Interviewer: How does a nanobody grip a site where exposed strand backbone runs beside greasy side chains and charged lysines? The target is a CxxH/CxxC protein from Legionella.

Target sequence: MGLYDSLLVHCKCGNEIELQSEAGNCAMYLYNIEECPLEILIDLEKEEHYCDRCNKGFFIKVQHSAHLLWN

Starting nanobody: EVQLQASGGGLVQAGGSLRLSCAASGSTSDISSMAWYRQSPGKERELVAKSEGGRTTYADSVKGRFTISNDAAKNTVDLQMNSLKPEDTAVYYCNAGVLTYYTRVIIEDQVWGQGTQVTVSS

The predicted pose of the binder on its target:
Amino acid sequence: MGLYDSLLVHCKCGNEIELQSEAGNCAMYLYNIEECPLEILIDLEKEEHYCDRCNKGFFIKVQHSAHLLWN
Amino acid sequence: EVQLQASGGGLVQAGGSLRLSCAASGSTSDISSMAWYRQSPGKERELVAKSEGGRTTYADSVKGRFTISNDAAKNTVDLQMNSLKPEDTAVYYCNAGVLTYYTRVIIEDQVWGQGTQVTVSS
């Protein structure tokens, strides 16, 4: 049942964390940060996430494209 | 990595004062915020005070009685607690937001210190 897509995030402990979102096409795609659709990143921005190996909590905050123009 | 060491807890009479201190070590230049939380038995951990970017935020229950302050030279954040009440009894935790920058996102890790018990007696 294809109800979501996933962002893969690497924890500093070495674990790979799968964060699920229904904000994209919901075709069970697996994305890294660089390839992830913006709507999925924005959806995941709203809540704290946890590594299921070391239990470290973290937040994702999307950087807007205007910052890229300043470098 | 960032590591946090909290101190200053203890037993105090109602109406008294206590000062908590949290020292950060490691890669402290990546710290974006420092905060104090507290947790009483059977309740969720709640924000008490937060310092981020020169801005401070307090829980309504502690406004006017608690003051958060930071010392960038010592990488510490203190919580001055005045006019203490029995309902302030809790385990207090120091917290830091630590940033890692990527091209499209910032990851803010939540780092926690050990809890320190504050007990306010009648």
């Amino acid at each position: 049942m294809g109800l979501y897509d996933s962002l893969l995030v690497h924890c500093k402990c070495g674990n790979e964390i799968e964060l699920q979102s229904e904000a994209g096409n919901c075709a069970m795609y697996l994305y890294n940060i660089e390839e992830c659709p913006l709507e999925i990143l924005i959806d995941l921005e709203k809540e704290e996430h946890y590594c299921d190996r070391c239990n470290k909590g973290f937040f994702i905050k999307v950087q807007h494209s205007a910052h890229l123009l300043w470098n | 990595e960032v590591q946090l060491q909290a101190s200053g807890g203890g037993l105090v009479q109602a109406g008294g004062s206590l000062r908590l201190s949290c020292a950060a070590s490691g890669s402290t230049s990546d710290i974006s915020s420092m905060a104090w939380y507290r947790q009483s038995p059977g309740k969720e951990r709640e924000l008490v005070a937060k310092s981020e970017g020169g801005r401070t935020t307090y829980a309504d229950s502690v406004k006017g009685r608690f003051t958060i302050s930071n010392d960038a030279a010592k990488n510490t954040v203190d919580l001055q607690m005045n006019s203490l009440k029995p309902e302030d009894t809790a385990v207090y935790y120091c917290n830091a937001g630590v940033l890692t920058y990527y091209t499209r996102v910032i990851i803010e890790d939540q780092v926690w210190g050990q809890g320190t018990q504050v007990t306010v007696s009648s």

Designer: It has to satisfy backbone hydrogen bonds while fitting the side chains around them. Here CDR3 pairs with the target's strand from Gly57 to Gln63. Numbering is sequential along each chain, not an antibody scheme. All structures and binding outcomes are computed estimates, and none has been measured.

Interviewer: The first candidate changes Ser29 to Asp, Asp30 to Asn and Met34 to Arg, nanobody CDR1 positions with no steady target contact. Is it predicted to improve on the start?

Designer: No, it is roughly equal. The new residues also make no lasting contact, which probably explains why. The start remains the running best.

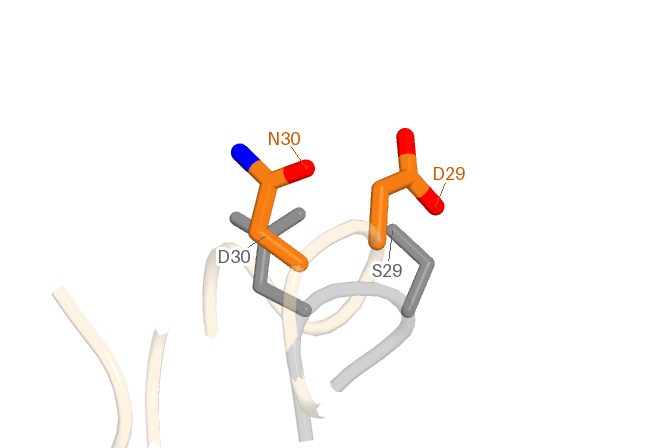
Ser29 to Asp and Asp30 to Asn, with no target residue near enough to draw; close-ups show old side chains gray, new ones orange and target residues blue. Here and below, any dashes link polar atoms that lie close in one sampled model; some don't hold up in repeat predictions, and the text doesn't count them.

Interviewer: In CDR3, Thr100 hydrogen-bonds to target Lys12, while Ile106 and Gln110 pair with the backbone of target Lys61 and Gly57. What do Thr100 to Leu, Ile106 to Pro and Gln110 to Leu do to binding?

Designer: Predicted strength falls sharply, and no reliable bound structure emerges. Proline lacks the amide hydrogen used in strand pairing, making it a suspect, though not an isolated one.

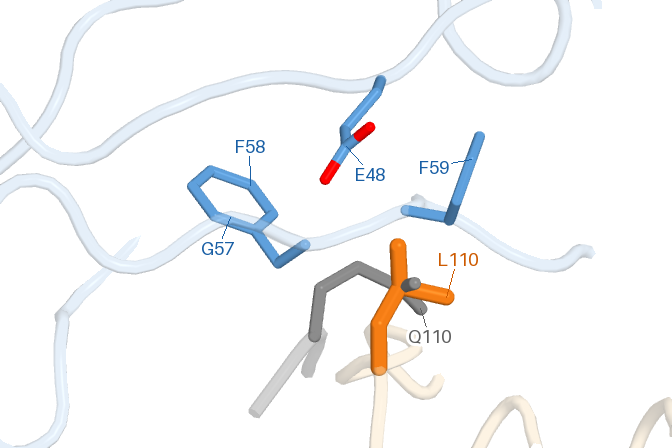
Gln110 to Leu, beside target Glu48, Gly57, Phe58 and Phe59.

Interviewer: Which way does affinity move with Ile106 to His, Ile107 to Trp and Glu108 to Leu? Ile107 rests against target Phe58 and Ile60, and its neighbors bond to the target's backbone.

Designer: Steeply downward, by prediction, with no dependable pose. Replacing three consecutive side chains may disturb the strand pairing.

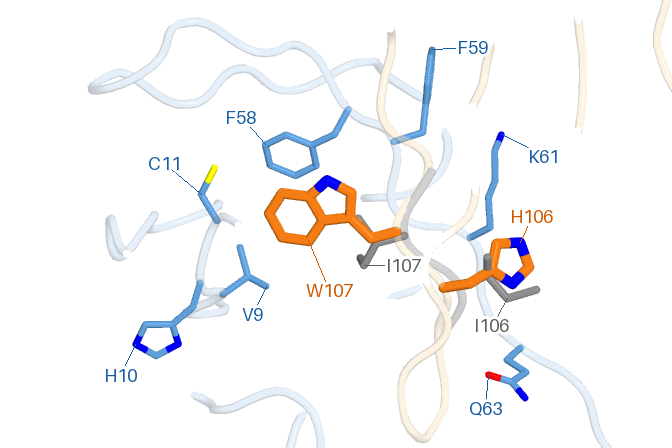
Ile107 to Trp and Ile106 to His, near target Val9, Phe58, Lys61 and Gln63.

Interviewer: Arg104 hydrogen-bonds to the backbone of target Ile33, Glu34 and Cys36. Ile106 leans on target Gln63, and Asp109 forms a salt bridge with target Lys12. Do Arg104 to Phe, Ile106 to Trp and Asp109 to Gln improve things?

Designer: No, the prediction is a large step backward, with placement uncertain. A phenyl ring cannot donate arginine's hydrogen bonds, and glutamine lacks aspartate's charge. Either could matter.

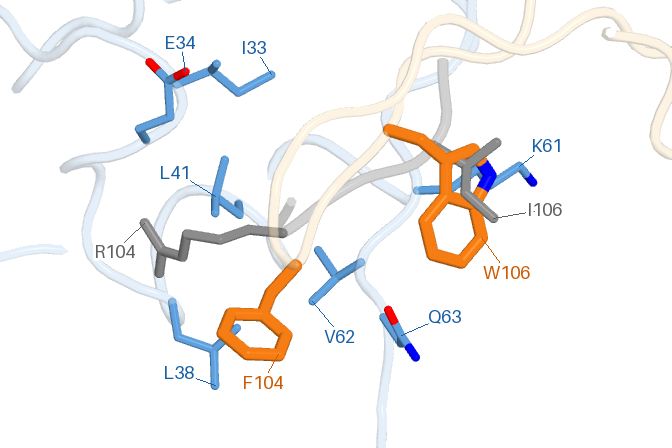
Arg104 to Phe and Ile106 to Trp, near target Ile33, Glu34, Lys61 and Gln63.

Interviewer: Val105 sits against target Ile33, Leu41 and Ile60, in the same greasy patch as Ile107. What is the impact of Arg104 to Lys, Val105 to Ile and Ile107 to Ala?

Designer: Modelled binding weakens greatly, and the complex is unresolved. Lysine keeps the charge but lacks arginine's spread of donors, while alanine covers less surface. Both are plausible causes.

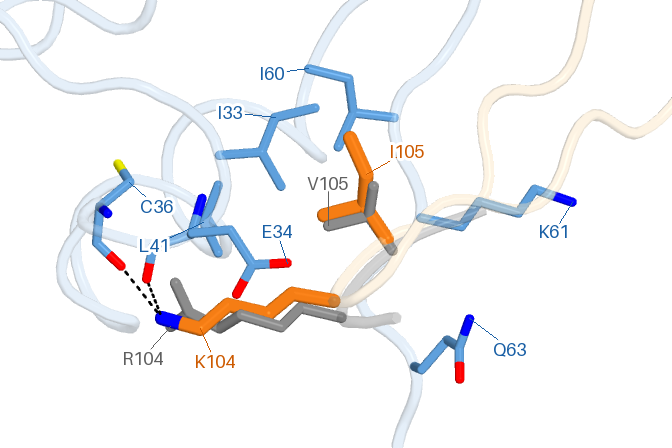
Arg104 to Lys and Val105 to Ile, near target Ile33, Cys36, Leu41 and Ile60.

Interviewer: Where do Thr100 to Lys, Val105 to Met and Gln110 to Asn send affinity? The originals touch the target's Lys12, greasy patch and Gly57, respectively.

Designer: Far down, in the model, with no trustworthy pose. The new lysine might repel target Lys12, or methionine might overfill valine's space.

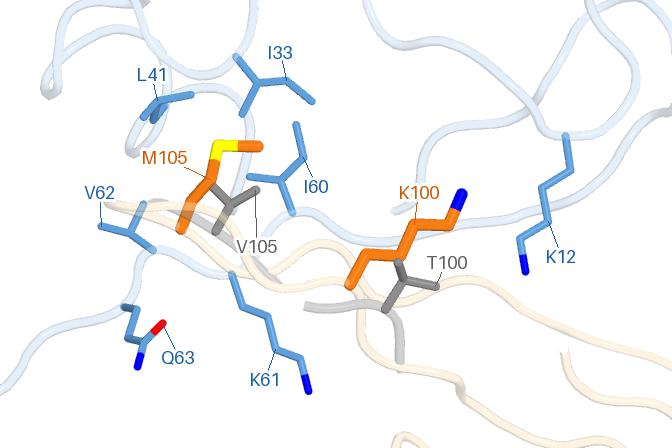
Val105 to Met and Thr100 to Lys, near target Lys12, Ile33, Leu41 and Ile60.

Interviewer: Is Gln110 to Thr alone an improvement? Besides its backbone bond, the glutamine lies across target Gly57 and Phe59.

Designer: No, it is predicted to be much worse and finds no settled position. Short, branched threonine probably cannot cover that surface as a longer side chain does.

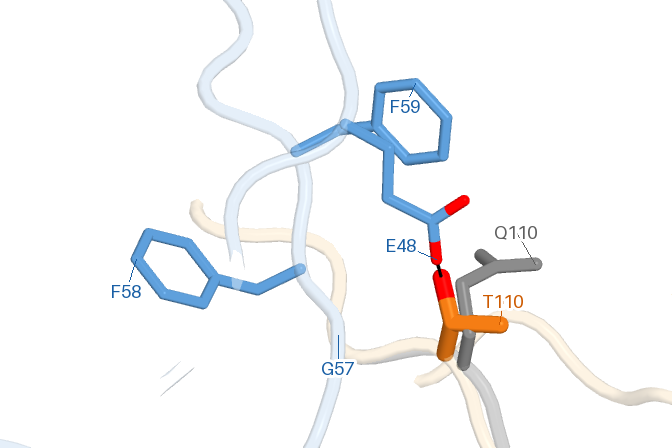
Gln110 to Thr, beside target Glu48, Gly57, Phe58 and Phe59.

Interviewer: How does Ile107 to Gly affect binding, given isoleucine's contact with target Phe58 and Ile60?

Designer: Computed strength drops heavily, leaving no credible pose. Glycine offers no side chain to bury and probably loosens the strand too.

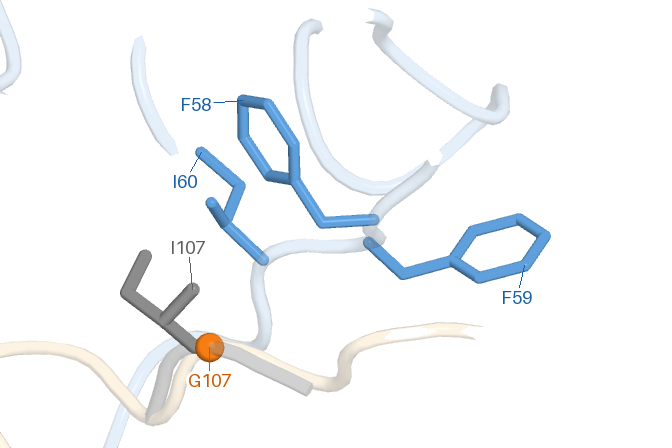
Ile107 to Gly, beside target Phe58, Phe59 and Ile60.

Interviewer: Take Ile107 to Phe at that same spot, with the noncontacting CDR1 substitutions Asp30 to Asn and Met34 to Arg. Which direction?

Designer: Upward; predicted affinity rises, and all three enter the running best. Phe107 keeps target Phe58 and Ile60 and reaches Val9 and Ile33, while nanobody Arg104 also settles against Ile33. Broader hydrophobic contact is a likely reason, since the CDR1 pair showed no benefit in the first candidate, but phenylalanine is not tested alone.

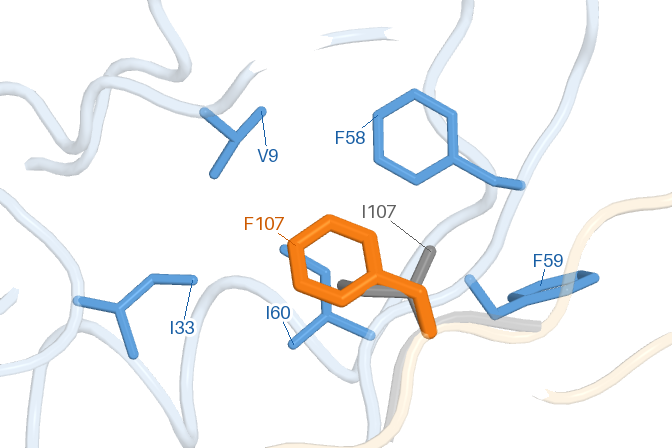
Ile107 to Phe, among target Val9, Ile33, Phe58 and Ile60.

Interviewer: Do Arg104 to Lys, Phe107 to Ser and Asp109 to Pro beat that? These positions engage the target's backbone around Glu34, its greasy patch and Lys12.

Designer: No, they are a major predicted setback, without a convincing complex. Serine is small and polar for that patch, and proline may distort the strand, so lysine's share is unclear.

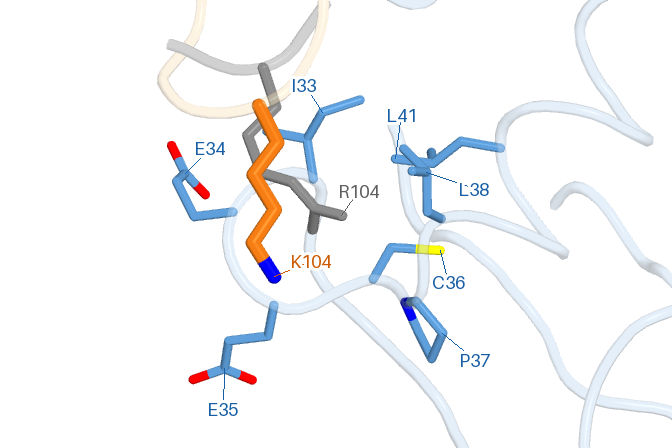
Arg104 to Lys, near target Ile33, Glu34, Cys36 and Leu38.

Interviewer: What does Gln110 to Leu do by itself, where glutamine covers target Gly57 and Phe59?

Designer: Predicted binding strength decreases, though the pose survives. Leucine keeps those contacts and the backbone bond, and adds target Glu48. A greasy tip may suit that acid less well than glutamine's amide does.

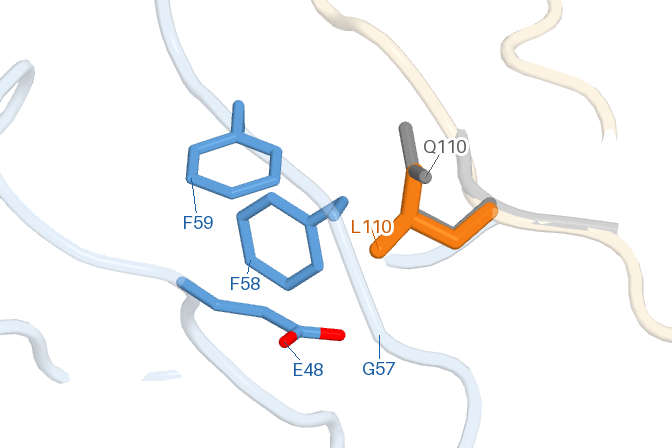
Gln110 to Leu, beside target Glu48, Gly57, Phe58 and Phe59.

Interviewer: Thr100 and Asp109 both engage target Lys12, and Tyr102 has a backbone hydrogen bond to target Gln63. How do Thr100 to Glu, Tyr102 to Gly and Asp109 to Ser shift affinity?

Designer: Downward; it is expected to drop. Glu100 takes over the salt bridge and Gly102 keeps the backbone bond, but Ser109 only grazes target Gly57 and Phe58, and nanobody Gln110 loses its contacts. That end of the strand seems to peel away.

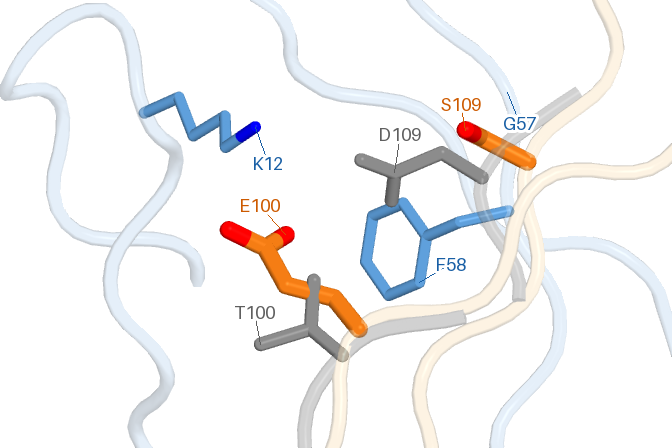
Asp109 to Ser and Thr100 to Glu, near target Lys12, Gly57 and Phe58.

Interviewer: Are Arg104 to Asn, Val105 to Ile and Asp109 to Tyr an improvement? The originals supply hydrogen bonds to target backbone, hydrophobic packing and the salt bridge.

Designer: No, they are far worse in prediction, with no firm placement. Asparagine probably falls short of arginine's partners, and tyrosine gives up the charge.

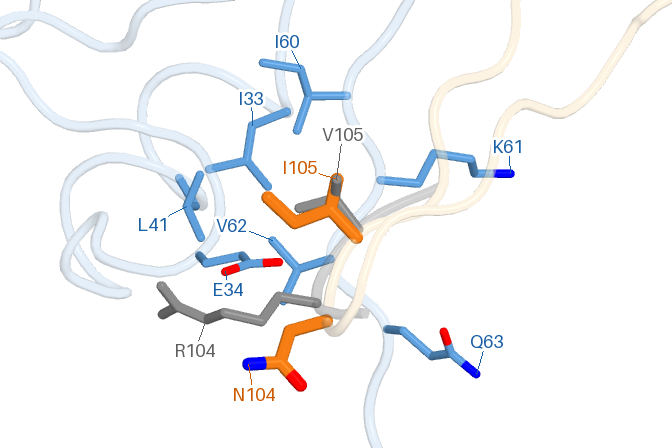
Arg104 to Asn and Val105 to Ile, near target Ile33, Glu34, Leu41 and Ile60.

Interviewer: What about Val105 to Tyr, Ile106 to Gln and Asp109 to Phe, at positions touching target Leu41, Gln63 and Lys12, respectively?

Designer: Computed binding weakens severely, and the pose is unreliable. Tyrosine may be too bulky for valine's niche, though its companions could contribute.

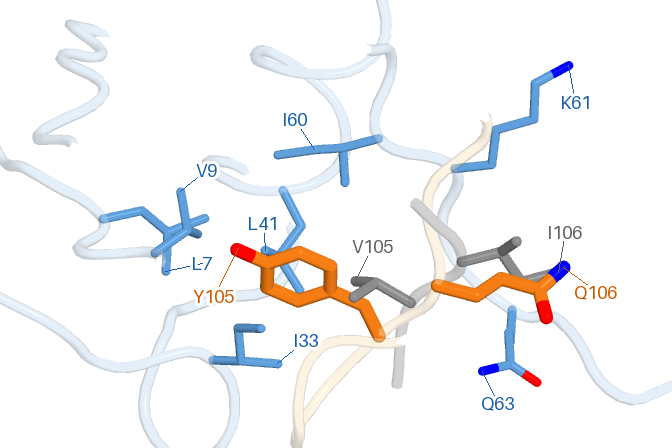
Val105 to Tyr and Ile106 to Gln, laid onto the earlier design's pose near target Ile33, Leu41, Ile60 and Gln63.

Interviewer: Which way does Val105 to Ala go alone? Valine nestles among target Ile33, Leu41 and Ile60.

Designer: Predicted affinity plunges, and no clear complex forms. Removing two methyl groups likely leaves a cavity and makes the backbone less inclined to form a strand.

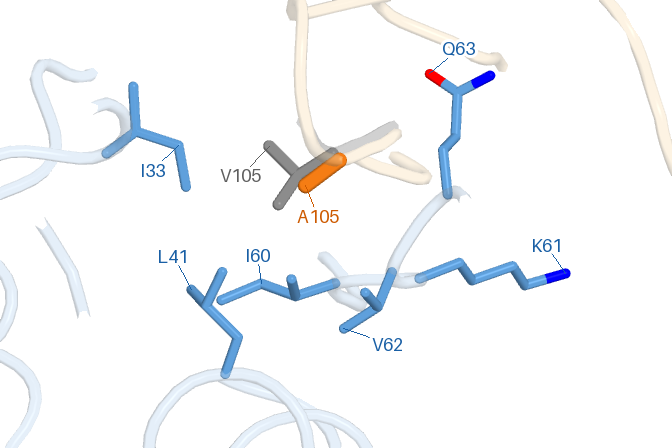
Val105 to Ala, among target Ile33, Leu41, Ile60 and Val62.

Interviewer: Do Thr100 to Ile, Arg104 to Trp and Asp109 to Tyr help? They replace the partners of target Lys12 and the donor to the backbone around target Glu34.

Designer: No, the model shows a large loss and no assured pose. These more hydrophobic side chains probably cannot reproduce the polar bonds.

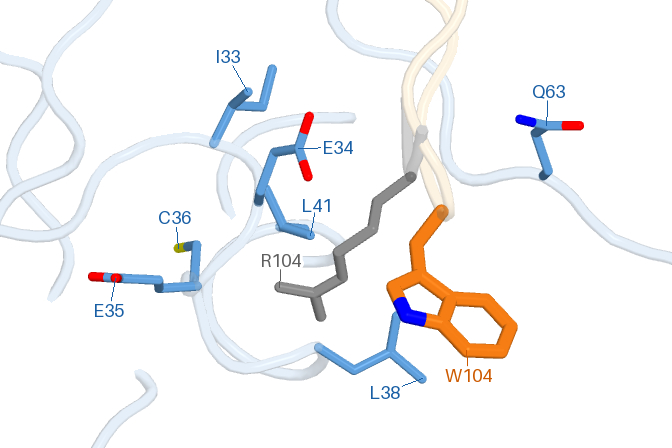
Arg104 to Trp, near target Ile33, Glu34, Cys36 and Leu38.

Interviewer: Thr103 only brushes target Glu34 and Gln63. What is the impact of Thr103 to Ser?

Designer: Predicted binding strength increases, and serine joins the running best. Ser103 makes a backbone hydrogen bond to target Gln63, while nanobody Tyr102 loses its own. Dropping a methyl may let the loop settle, but that exchange alone does not explain the gain.

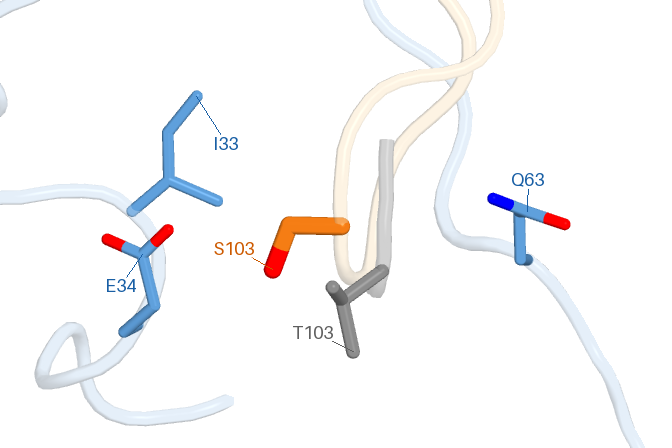
Thr103 to Ser, near target Ile33, Glu34 and Gln63.

Interviewer: Where does affinity go with Ser29 to Asp, Leu99 to Pro and Phe107 to Ile? The first two have no steady contact, while phenylalanine spans target Val9, Ile33, Phe58 and Ile60.

Designer: Upward, by prediction, and all three are kept. Asp29 and Pro99 make no steady contact, and Ile107 gives up target Val9. Nanobody Tyr102 regains its bond to target Gln63, and Val105 adds target Val62. Against that, Thr100 lets go of target Lys12, Arg104 stops leaning on target Glu34, and nanobody Lys50 approaches the like-charged target Lys61. Proline may preshape CDR3, but the contacts cannot assign credit.

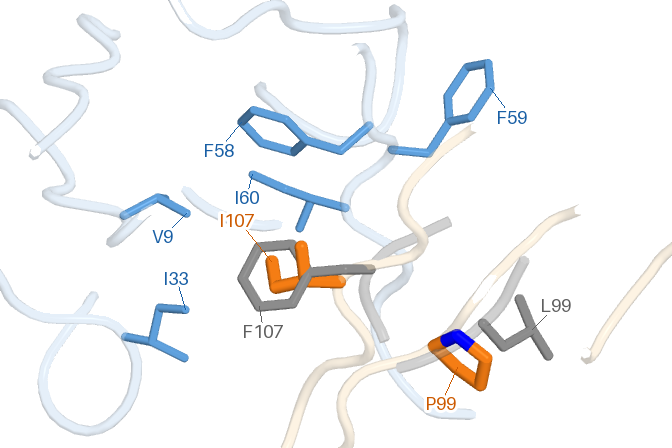
Phe107 to Ile and Leu99 to Pro, with target Val9, Ile33, Phe58 and Ile60.

Interviewer: Which design is best overall?

Designer: That one, predicted to bind far better than the start, with a confidently modelled interface. It carries Asp29, Asn30, Arg34, Pro99 and Ser103, with position 107 back to isoleucine.

Final nanobody: EVQLQASGGGLVQAGGSLRLSCAASGSTDNISSRAWYRQSPGKERELVAKSEGGRTTYADSVKGRFTISNDAAKNTVDLQMNSLKPEDTAVYYCNAGVPTYYSRVIIEDQVWGQGTQVTVSS

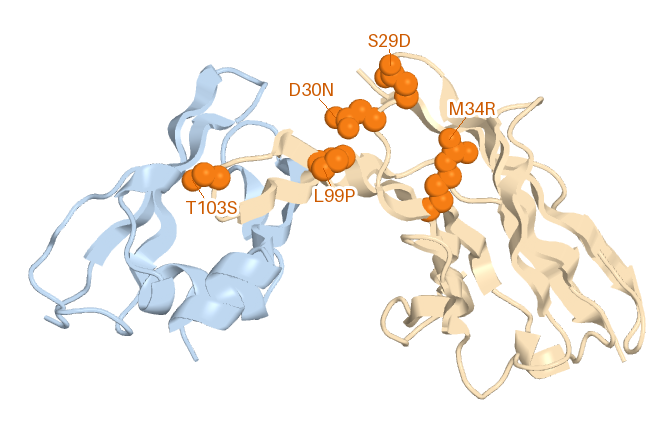
The final complex, with the target pale blue, the nanobody pale orange and side chains differing from the start as orange spheres.

Interviewer: So what does this target want?

Designer: The predictions favor an unbroken CDR3 strand, with nanobody Arg104, Ile106, Glu108 and Gln110 pairing with the backbone of target Gln63, Lys61, Phe59 and Gly57. For the greasy patch, they favor valine at nanobody position 105 and a substantial hydrophobe, isoleucine or phenylalanine, at 107. Glutamine does best at 110, and serine beats threonine at 103, ending up hydrogen-bonded to target Glu34. Nanobody Glu52 and Glu108 finish in salt bridges with target Lys61.

Arg104, with its bonds to the target's backbone, looks worth keeping, as do Ile106 and Asp109, although each is only ever replaced alongside other residues. The clearest things to avoid are shrinking Val105, stripping the side chain from 107 and putting threonine or leucine at 110. Proline within the paired strand and several simultaneous substitutions along it also fare badly in the predictions.